# Designing a minibinder against YukD

This site on YukD, a protein from Acetatifactor, poses a mixed chemical problem. Hydrophobic loop residues lie among tyrosines, exposed backbone groups and positively charged side chains, so a binder must cover a greasy surface while accommodating its polar neighbours. All structures and binding outcomes here are computed predictions, not assay results.

The target sequence, possibly one domain of the protein: MAANKAIITLNLVSMGISHDLEVPLDISANELCAALFQRYMPDRDSDVQQYYLKSERPIALLRGERTLREYGLRDGSVINITR

The starting binder, 94 residues long: NKLMLVAIGFAYRFLKSDDMSFKEAVNMLKKMLEFAGYDKKYLKNNLKEIEKLLKDKKFLKEAKEYLGSDVSIETVENVRDEVLELIKLIIKLQ

In silico complex, binder last:
């Protein structure tokens, strides 16, 4: 049985801030990037890729059309916003 | 095969830490591959063969052994896929 959502730890590395966050597993990495960067990095230059999402448990670079489930994210995964 | 295992180790280290930015990682991998004779032209001409190697089950087993027993198979697969995406990006660089 596969869960629809997971509780992850979101780290904003440059600010030293950490949040627990519930994410839907069946959205794409691109969709997650867009939502998180809009919410937490609103002053970014949207014409230039400035930030990336690196996961832990498992380790990955979250980008593209693969879903969070396909990357293997689950309860207790970590997502770091980094450069 | 040994070059692609080195690329696996590099990508793993990049993803595991915040020591290096994405742009720096792309540039360093590009230089590593160029030094070994895998310049942009070679990569472009052989991309399908490189992809086939990276996705082969035997290579995946070798990559897991290379990275260590404590590294999950999911991580190894993600790192392998990232190596392929970095190679594709290097081919497109100006």
């Amino acid at each position: 049985m596969a869960a629809n959502k997971a509780i992850i730890t979101l780290n904003l590395v440059s600010m030293g801030i950490s949040h627990d966050l519930e994410v839907p597993l069946d959205i794409s990495a691109n969709e997650l990037c867009a939502a998180l960067f809009q919410r937490y990095m609103p002053d970014r230059d949207s014409d230039v890729q400035q930030y990336y999402l690196k996961s832990e448990r498992p380790i990955a670079l979250l980008r593209g059309e693969r879903t969070l489930r396909e990357y293997g994210l689950r309860d207790g995964s970590v997502i770091n916003i980094t450069r | 095969n040994k070059l692609m295992l080195v690329a696996i180790g590099f990508a793993y280290r990049f993803l595991k830490s915040d020591d290096m930015s994405f742009k720096e990682a792309v540039n360093m991998l590009k230089k590593m591959l160029e030094f070994a004779g895998y310049d942009k032209k070679y990569l472009k001409n052989n991309l399908k063969e490189i992809e086939k190697l990276l996705k082969d089950k035997k290579f995946l087993k070798e990559a897991k052994e290379y990275l260590g027993s404590d590294v999950s198979i999911e991580t190894v697969e993600n790192v392998r896929d990232e190596v392929l995406e970095l190679i594709k990006l290097i081919i497109k660089l100006q």

At the start, the binder's Leu15, in helix 1, rests on the target's Ile59, Ala60 and Leu61. Its Phe22, in helix 2, meets the target's Tyr52, while its helix 5 presents acidic side chains to the target's arginines. All mutations are in the binder.

## Round 1

Q: What does F22Y/E74Q do to the starting design?

A: The pair is predicted to strengthen binding and is carried forward. Binder Tyr22 keeps a ring against target Tyr52 and Leu61, and hydrogen-bonds to Arg63. Binder Gln74 gives up a salt bridge with target Arg74, but hydrogen-bonds to the backbone of Glu70 and Tyr71 and extends its packing from Pro58 to Tyr71 and Gly72. Either mutation could account for the gain.

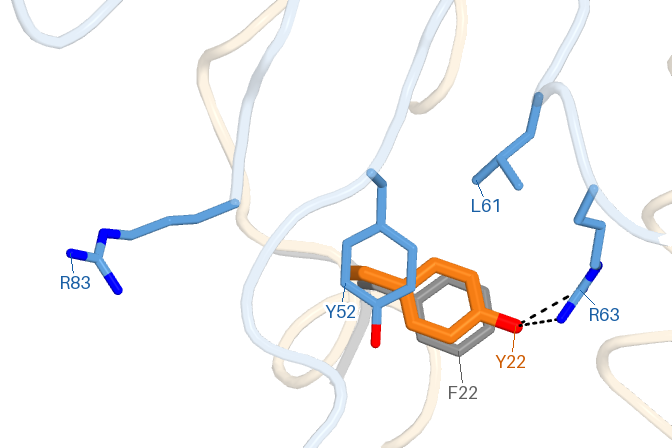
F22Y is shown with the old side chain in gray, the new one in orange, and target Tyr52, Leu61, Arg63 and Arg83 in blue. Each close-up shows one of several predicted models, with close polar atoms joined by dashes; the description keeps to bonds found in a majority of the models.

## Round 2

Q: How does L89E, in helix 5, compare with the best design so far?

A: Predicted binding is about the same, and the mutation is not kept. Binder Leu89 has no steady contact here, and glutamate only grazes target Arg63. Opposite charges that come close without pairing seem to offer little.

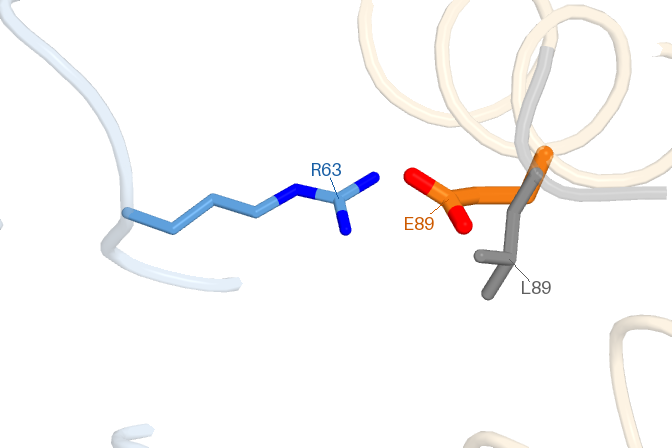
L89E appears with target Arg63.

## Round 3

Q: What follows from Q74E/D81R/E85V, all in helix 5?

A: This set is predicted to weaken binding and is dropped. Binder Glu74 regains the salt bridge with target Arg74 but loses the backbone hydrogen bonds. Binder Arg81 replaces a salt bridge to target Arg66 with a like charge, and binder Val85 hardly reaches target Arg63, where glutamate packs. Each is a plausible cost.

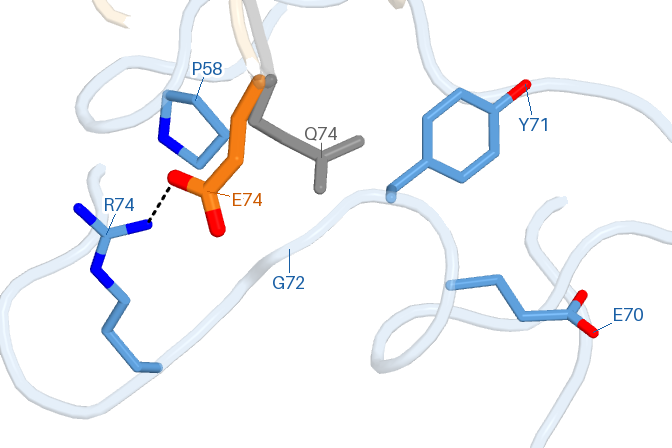
Q74E is drawn among target Pro58, Glu70, Tyr71, Gly72 and Arg74.

## Round 4

Q: How does the design respond to L15I/K16P/E82D?

A: Binding is predicted to weaken greatly, and the set is discarded. Beforehand, binder Leu15 covers target Ile59, Ala60 and Leu61, binder Lys16 touches Ile59, and binder Glu82 pairs with target Arg63. The variant cannot be placed reliably, so its contacts are unknown. Proline may disrupt helix 1, though the branching of isoleucine or the shorter acid could also matter.

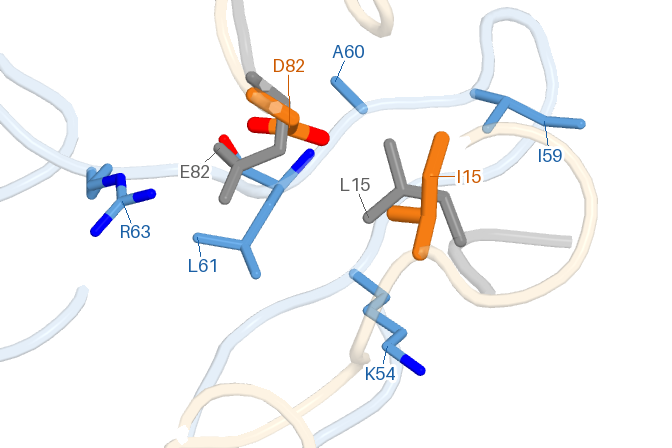
L15I and E82D are laid onto the earlier design's pose, beside target Lys54, Ile59, Ala60, Leu61 and Arg63.

## Round 5

Q: What is the effect of F14W/Y66V/I73M?

A: Together they are predicted to strengthen binding, giving a new best design so far. Binder Trp14, in helix 1, keeps phenylalanine's backbone hydrogen bond to target Lys54 and its packing against Lys54 and Leu61. Binder positions 66 and 73 make no lasting target contact before or after. The contacts do not explain the gain or single out its source.

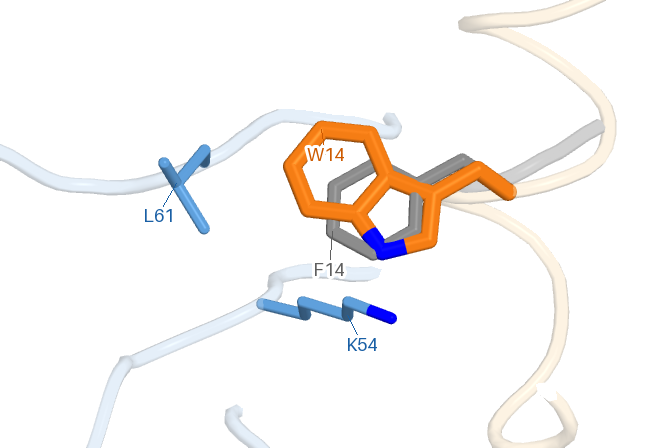
F14W is shown beside target Lys54 and Leu61.

## Round 6

Q: How does V6A/E85V/L89E fare?

A: The combination is predicted to weaken binding and is set aside. Binder Val85 lies against target Arg63, as glutamate does, while binder positions 6 and 89 stay off the target. Removing a negative charge beside arginine may hurt, as may altered packing within the binder, but the contacts give no clear cause.

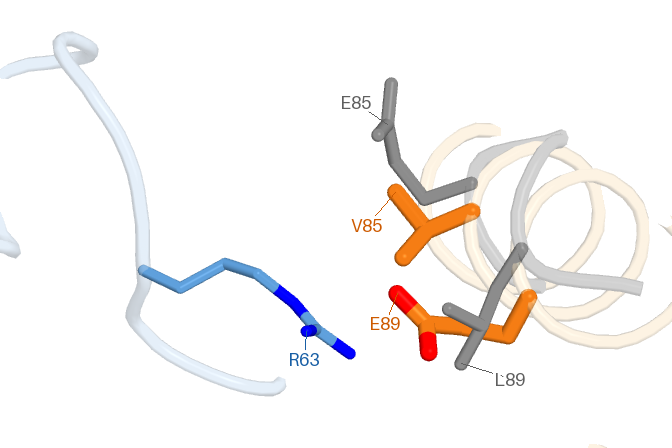
E85V and L89E appear with target Arg63.

## Round 7

Q: What does K23D, in helix 2, do?

A: It leaves predicted binding essentially unchanged and is not adopted. Binder Lys23 has no steady partner on the target, and aspartate merely brushes target Tyr52. Binder Trp14 loses contact with target Leu61 at no evident net cost.

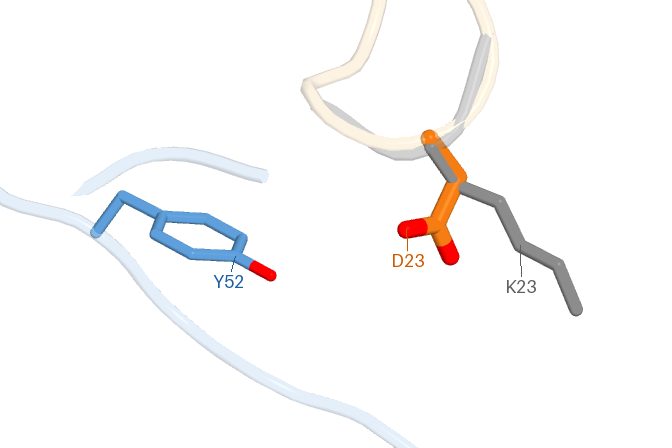
K23D is drawn with target Tyr52.

## Round 8

Q: What happens with Y22E?

A: This mutation is predicted to weaken binding sharply, so tyrosine stays. Binder Glu22 still touches target Tyr52 and forms a salt bridge with Arg63, but loses the packing on Leu61 and a backbone hydrogen bond with Arg83. Binder Trp14 and Leu15 also lose some packing. A salt bridge apparently cannot replace a broad ring on this partly hydrophobic surface.

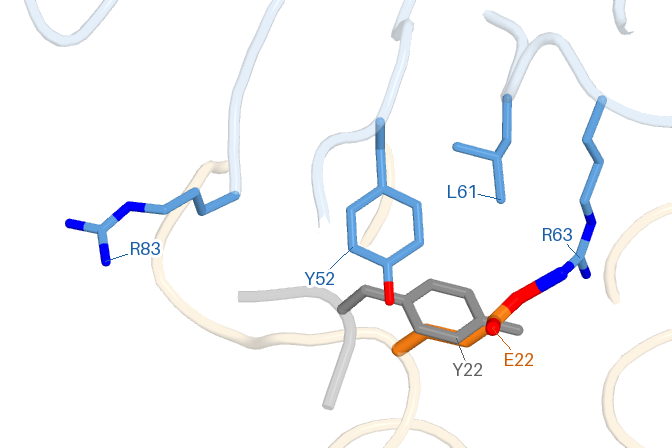
Y22E is shown among target Tyr52, Leu61, Arg63 and Arg83.

## Round 9

Q: What happens with E82A?

A: Alanine is predicted to strengthen binding and joins the best design so far. Binder position 82 keeps its contact with target Leu61 and gives up its salt bridge with Arg63. Binder Trp14 shifts from target Lys54 to Tyr52, while Lys54 gains a hydrogen bond to the backbone of binder Leu15 and a salt bridge with binder Asp18. A small side chain may let the surrounding interface settle more favorably.

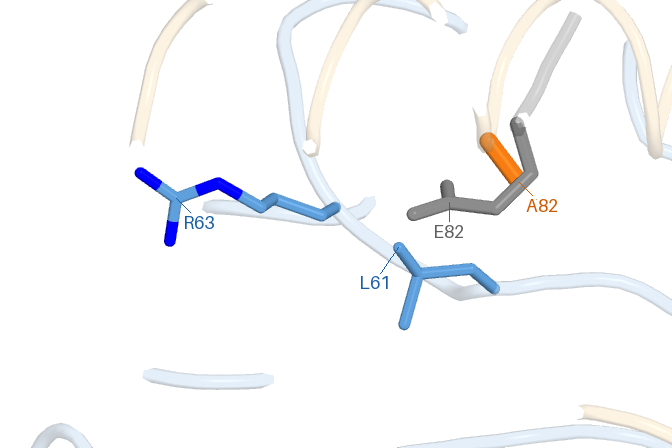
E82A appears beside target Leu61 and Arg63.

## Round 10

Q: How does G9K/E85V affect the design?

A: Weaker binding is predicted, and neither mutation is kept. Binder Glu85 now has a salt bridge with target Arg63, which valine cannot make, although it rests against Leu61 and Arg63. Binder position 9 stays off the target. The lost charge pair is a likely cause, but lysine could also disturb helix 1.

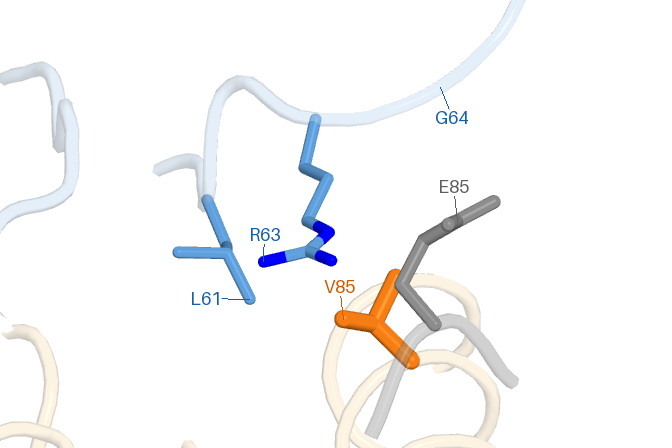
E85V is drawn with target Leu61, Arg63 and Gly64.

## Round 11

Q: What comes of Y12E/Q74F?

A: The pair is predicted to weaken binding and is dropped. Binder Phe74 lies against target Glu70, Tyr71 and Gly72, but its ring cannot make glutamine's hydrogen bonds to the backbone. Binder position 12 only skims target Ile59 in either form. This points toward position 74 without isolating it.

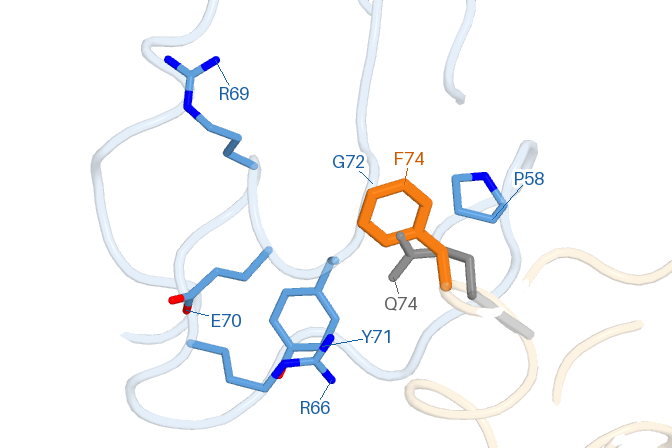
Q74F is shown with target residues including Pro58, Glu70, Tyr71 and Gly72.

## Round 12

Q: What is the result of E85D?

A: The shorter acid is predicted to weaken binding, so glutamate remains. Binder Asp85 forms a salt bridge with target Arg66, abandoning both the packing and the charge pairing with Arg63. Since the charge is unchanged, reach seems to matter in this setting.

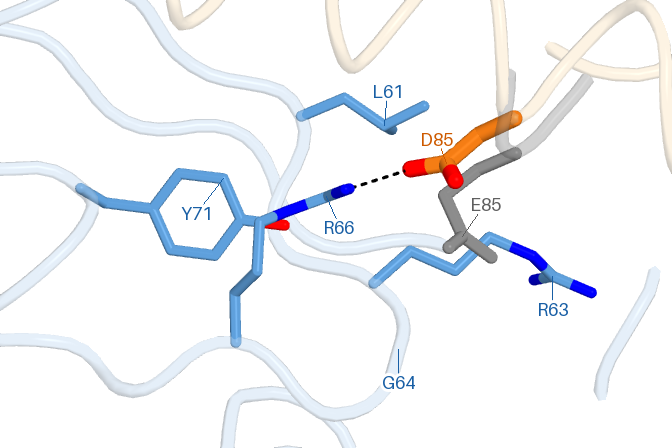
E85D appears among target Leu61, Arg63, Gly64, Arg66 and Tyr71.

## Round 13

Q: How does N78T/L89I fare?

A: It is predicted to weaken binding severely and is discarded. In the best design so far, binder Asn78 hydrogen-bonds to the backbone of target Ile59 and Tyr71, and binder Leu89 leans on target Arg63. No trustworthy bound arrangement emerges for the variant. Threonine probably cannot span those backbone groups as an amide does, and both new residues are beta-branched, which helices tend to disfavor.

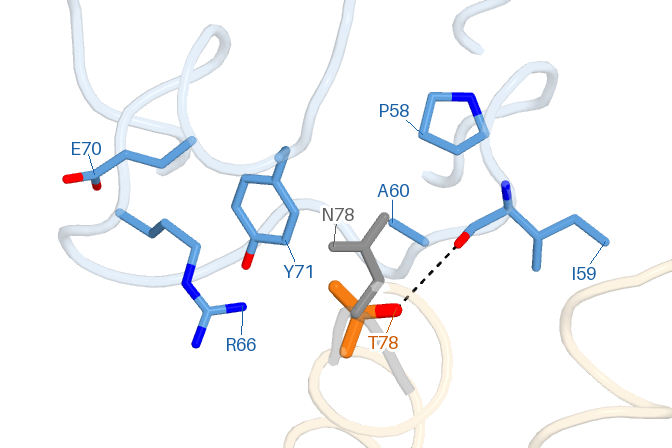
N78T is drawn with target residues including Ile59, Ala60 and Tyr71.

## Round 14

Q: What does R13N/Y38K do?

A: Predicted binding holds steady, and the pair is not carried forward. Neither binder position 13, in helix 1, nor 38, in a loop, engages the target before or after, which fits the outcome.

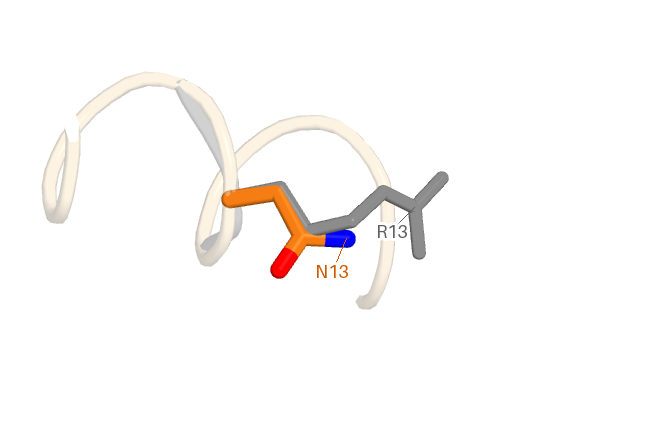
R13N is shown with no target residue close enough to draw.

## Round 15

Q: What does K88E, in helix 5, do?

A: The charge reversal is predicted to weaken binding and is not kept. Neither side chain steadily touches the target. Elsewhere, binder Tyr22 trades packing on target Tyr51 for a hydrogen bond to Arg63, and binder Lys92 no longer sits near that arginine. These shifts offer no clear explanation.

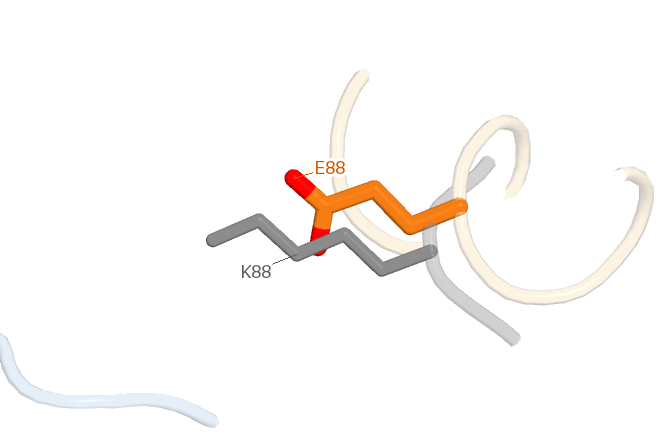
K88E is shown with no target residue near enough to include.

## Round 16

Q: How does the design respond to Q74V/A82L?

A: Binding is predicted to weaken greatly, and the pair is dropped. Binder Val74 touches target Pro58 but loses the hydrogen bonds to Glu70 and Tyr71. Binder Leu82 still meets target Leu61, while binder Leu15 lets go of target Lys54. Missing hydrogen bonds and added bulk at position 82 may both contribute.

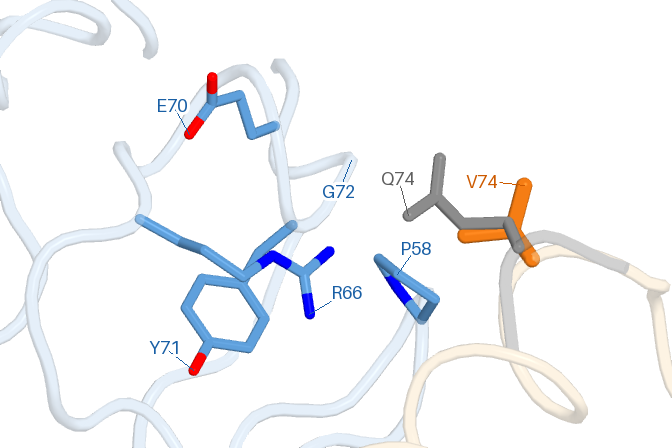
Q74V appears with target Pro58, Arg66, Glu70, Tyr71 and Gly72.

## Round 17

Q: What follows from W14L/Y22S/Q74H?

A: These mutations are predicted to weaken binding and are left behind. Binder Leu14 gains a backbone hydrogen bond to target Lys54 but lacks tryptophan's packing on Tyr52 and Leu61. Binder Ser22 loses target Gln49, though it bonds to the backbone of Tyr51. Binder His74 keeps only the bond to target Tyr71, from which binder Asn78 detaches. The cost may be spread across all three positions.

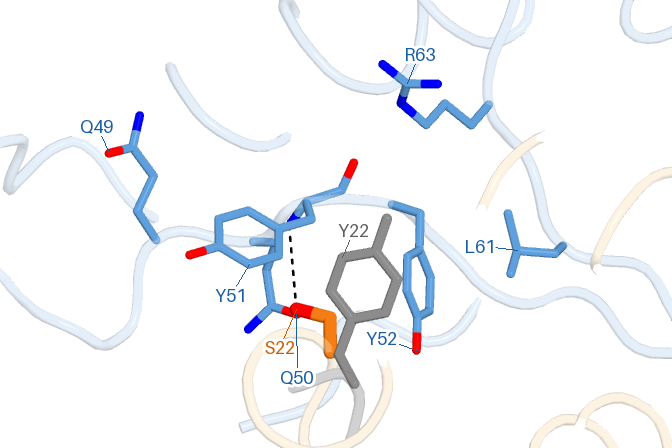
Y22S is drawn with target residues including Gln49, Tyr51 and Tyr52.

## Round 18

Q: What is the effect of Y22F/E85D?

A: Little change in binding is predicted, so the best design so far stands. Binder Phe22 covers target Tyr52, Leu61 and Arg63, whereas tyrosine covers Gln49, Tyr51 and Tyr52. Binder Asp85 makes only glancing contact with target Leu61 and Arg63. Because E85D alone is unfavorable, phenylalanine may be compensating by packing against Arg63.

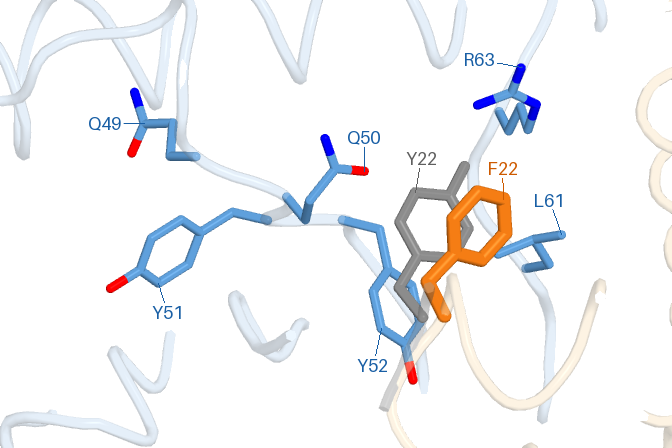
Y22F is shown among target Gln49, Gln50, Tyr51, Tyr52, Leu61 and Arg63.

## Round 19

Q: What comes of S21F/E77Q?

A: The pair is predicted to leave binding about where it is, and is not adopted. Binder Phe21, in a loop, rests on target Arg83, which serine scarcely reaches. Binder position 77 only brushes target Arg66 either way. Extra contact at this edge seems to add little.

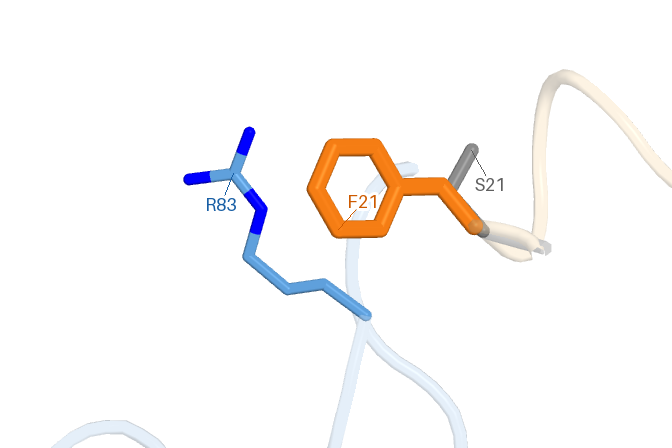
S21F appears beside target Arg83.

## The resulting design

The best design overall comes from round 9 and carries F14W/F22Y/Y66V/I73M/E74Q/E82A. It is predicted to bind far more strongly than the start, and its interface is modelled with confidence.

Its sequence: NKLMLVAIGFAYRWLKSDDMSYKEAVNMLKKMLEFAGYDKKYLKNNLKEIEKLLKDKKFLKEAKEVLGSDVSMQTVENVRDAVLELIKLIIKLQ

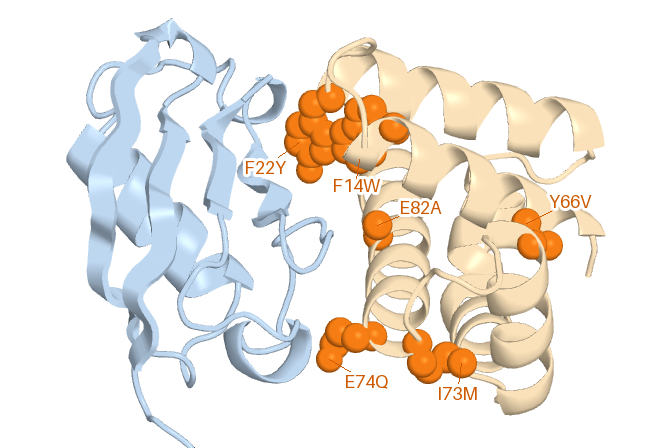
The whole complex is shown with the target in pale blue, the binder in pale orange and the side chains that differ from the start as orange spheres.

## What this target wants

The predictions favor hydrophobic cover for the target's Ile59, Ala60, Leu61 and Tyr52, supplied by the binder's Leu15 and aromatic rings at positions 14 and 22. At binder position 82, against target Leu61, they prefer a small alanine even to a salt-bridging glutamate.

Around this patch they favor polar groups with suitable reach. The amides of binder Gln74 and Asn78 bond to the target's backbone, although neither position is ever changed alone. Binder Asp18, Asp81 and Glu85 pair with target Lys54, Arg66 and Arg63, respectively.

Single mutations argue against glutamate at binder positions 22 and 88, and against shortening Glu85 while Tyr22 is present. With less certainty, combined mutations argue against proline at binder position 16, replacing the amides at 74 or 78, positive charge at 81, bulk at 82 and valine at 85.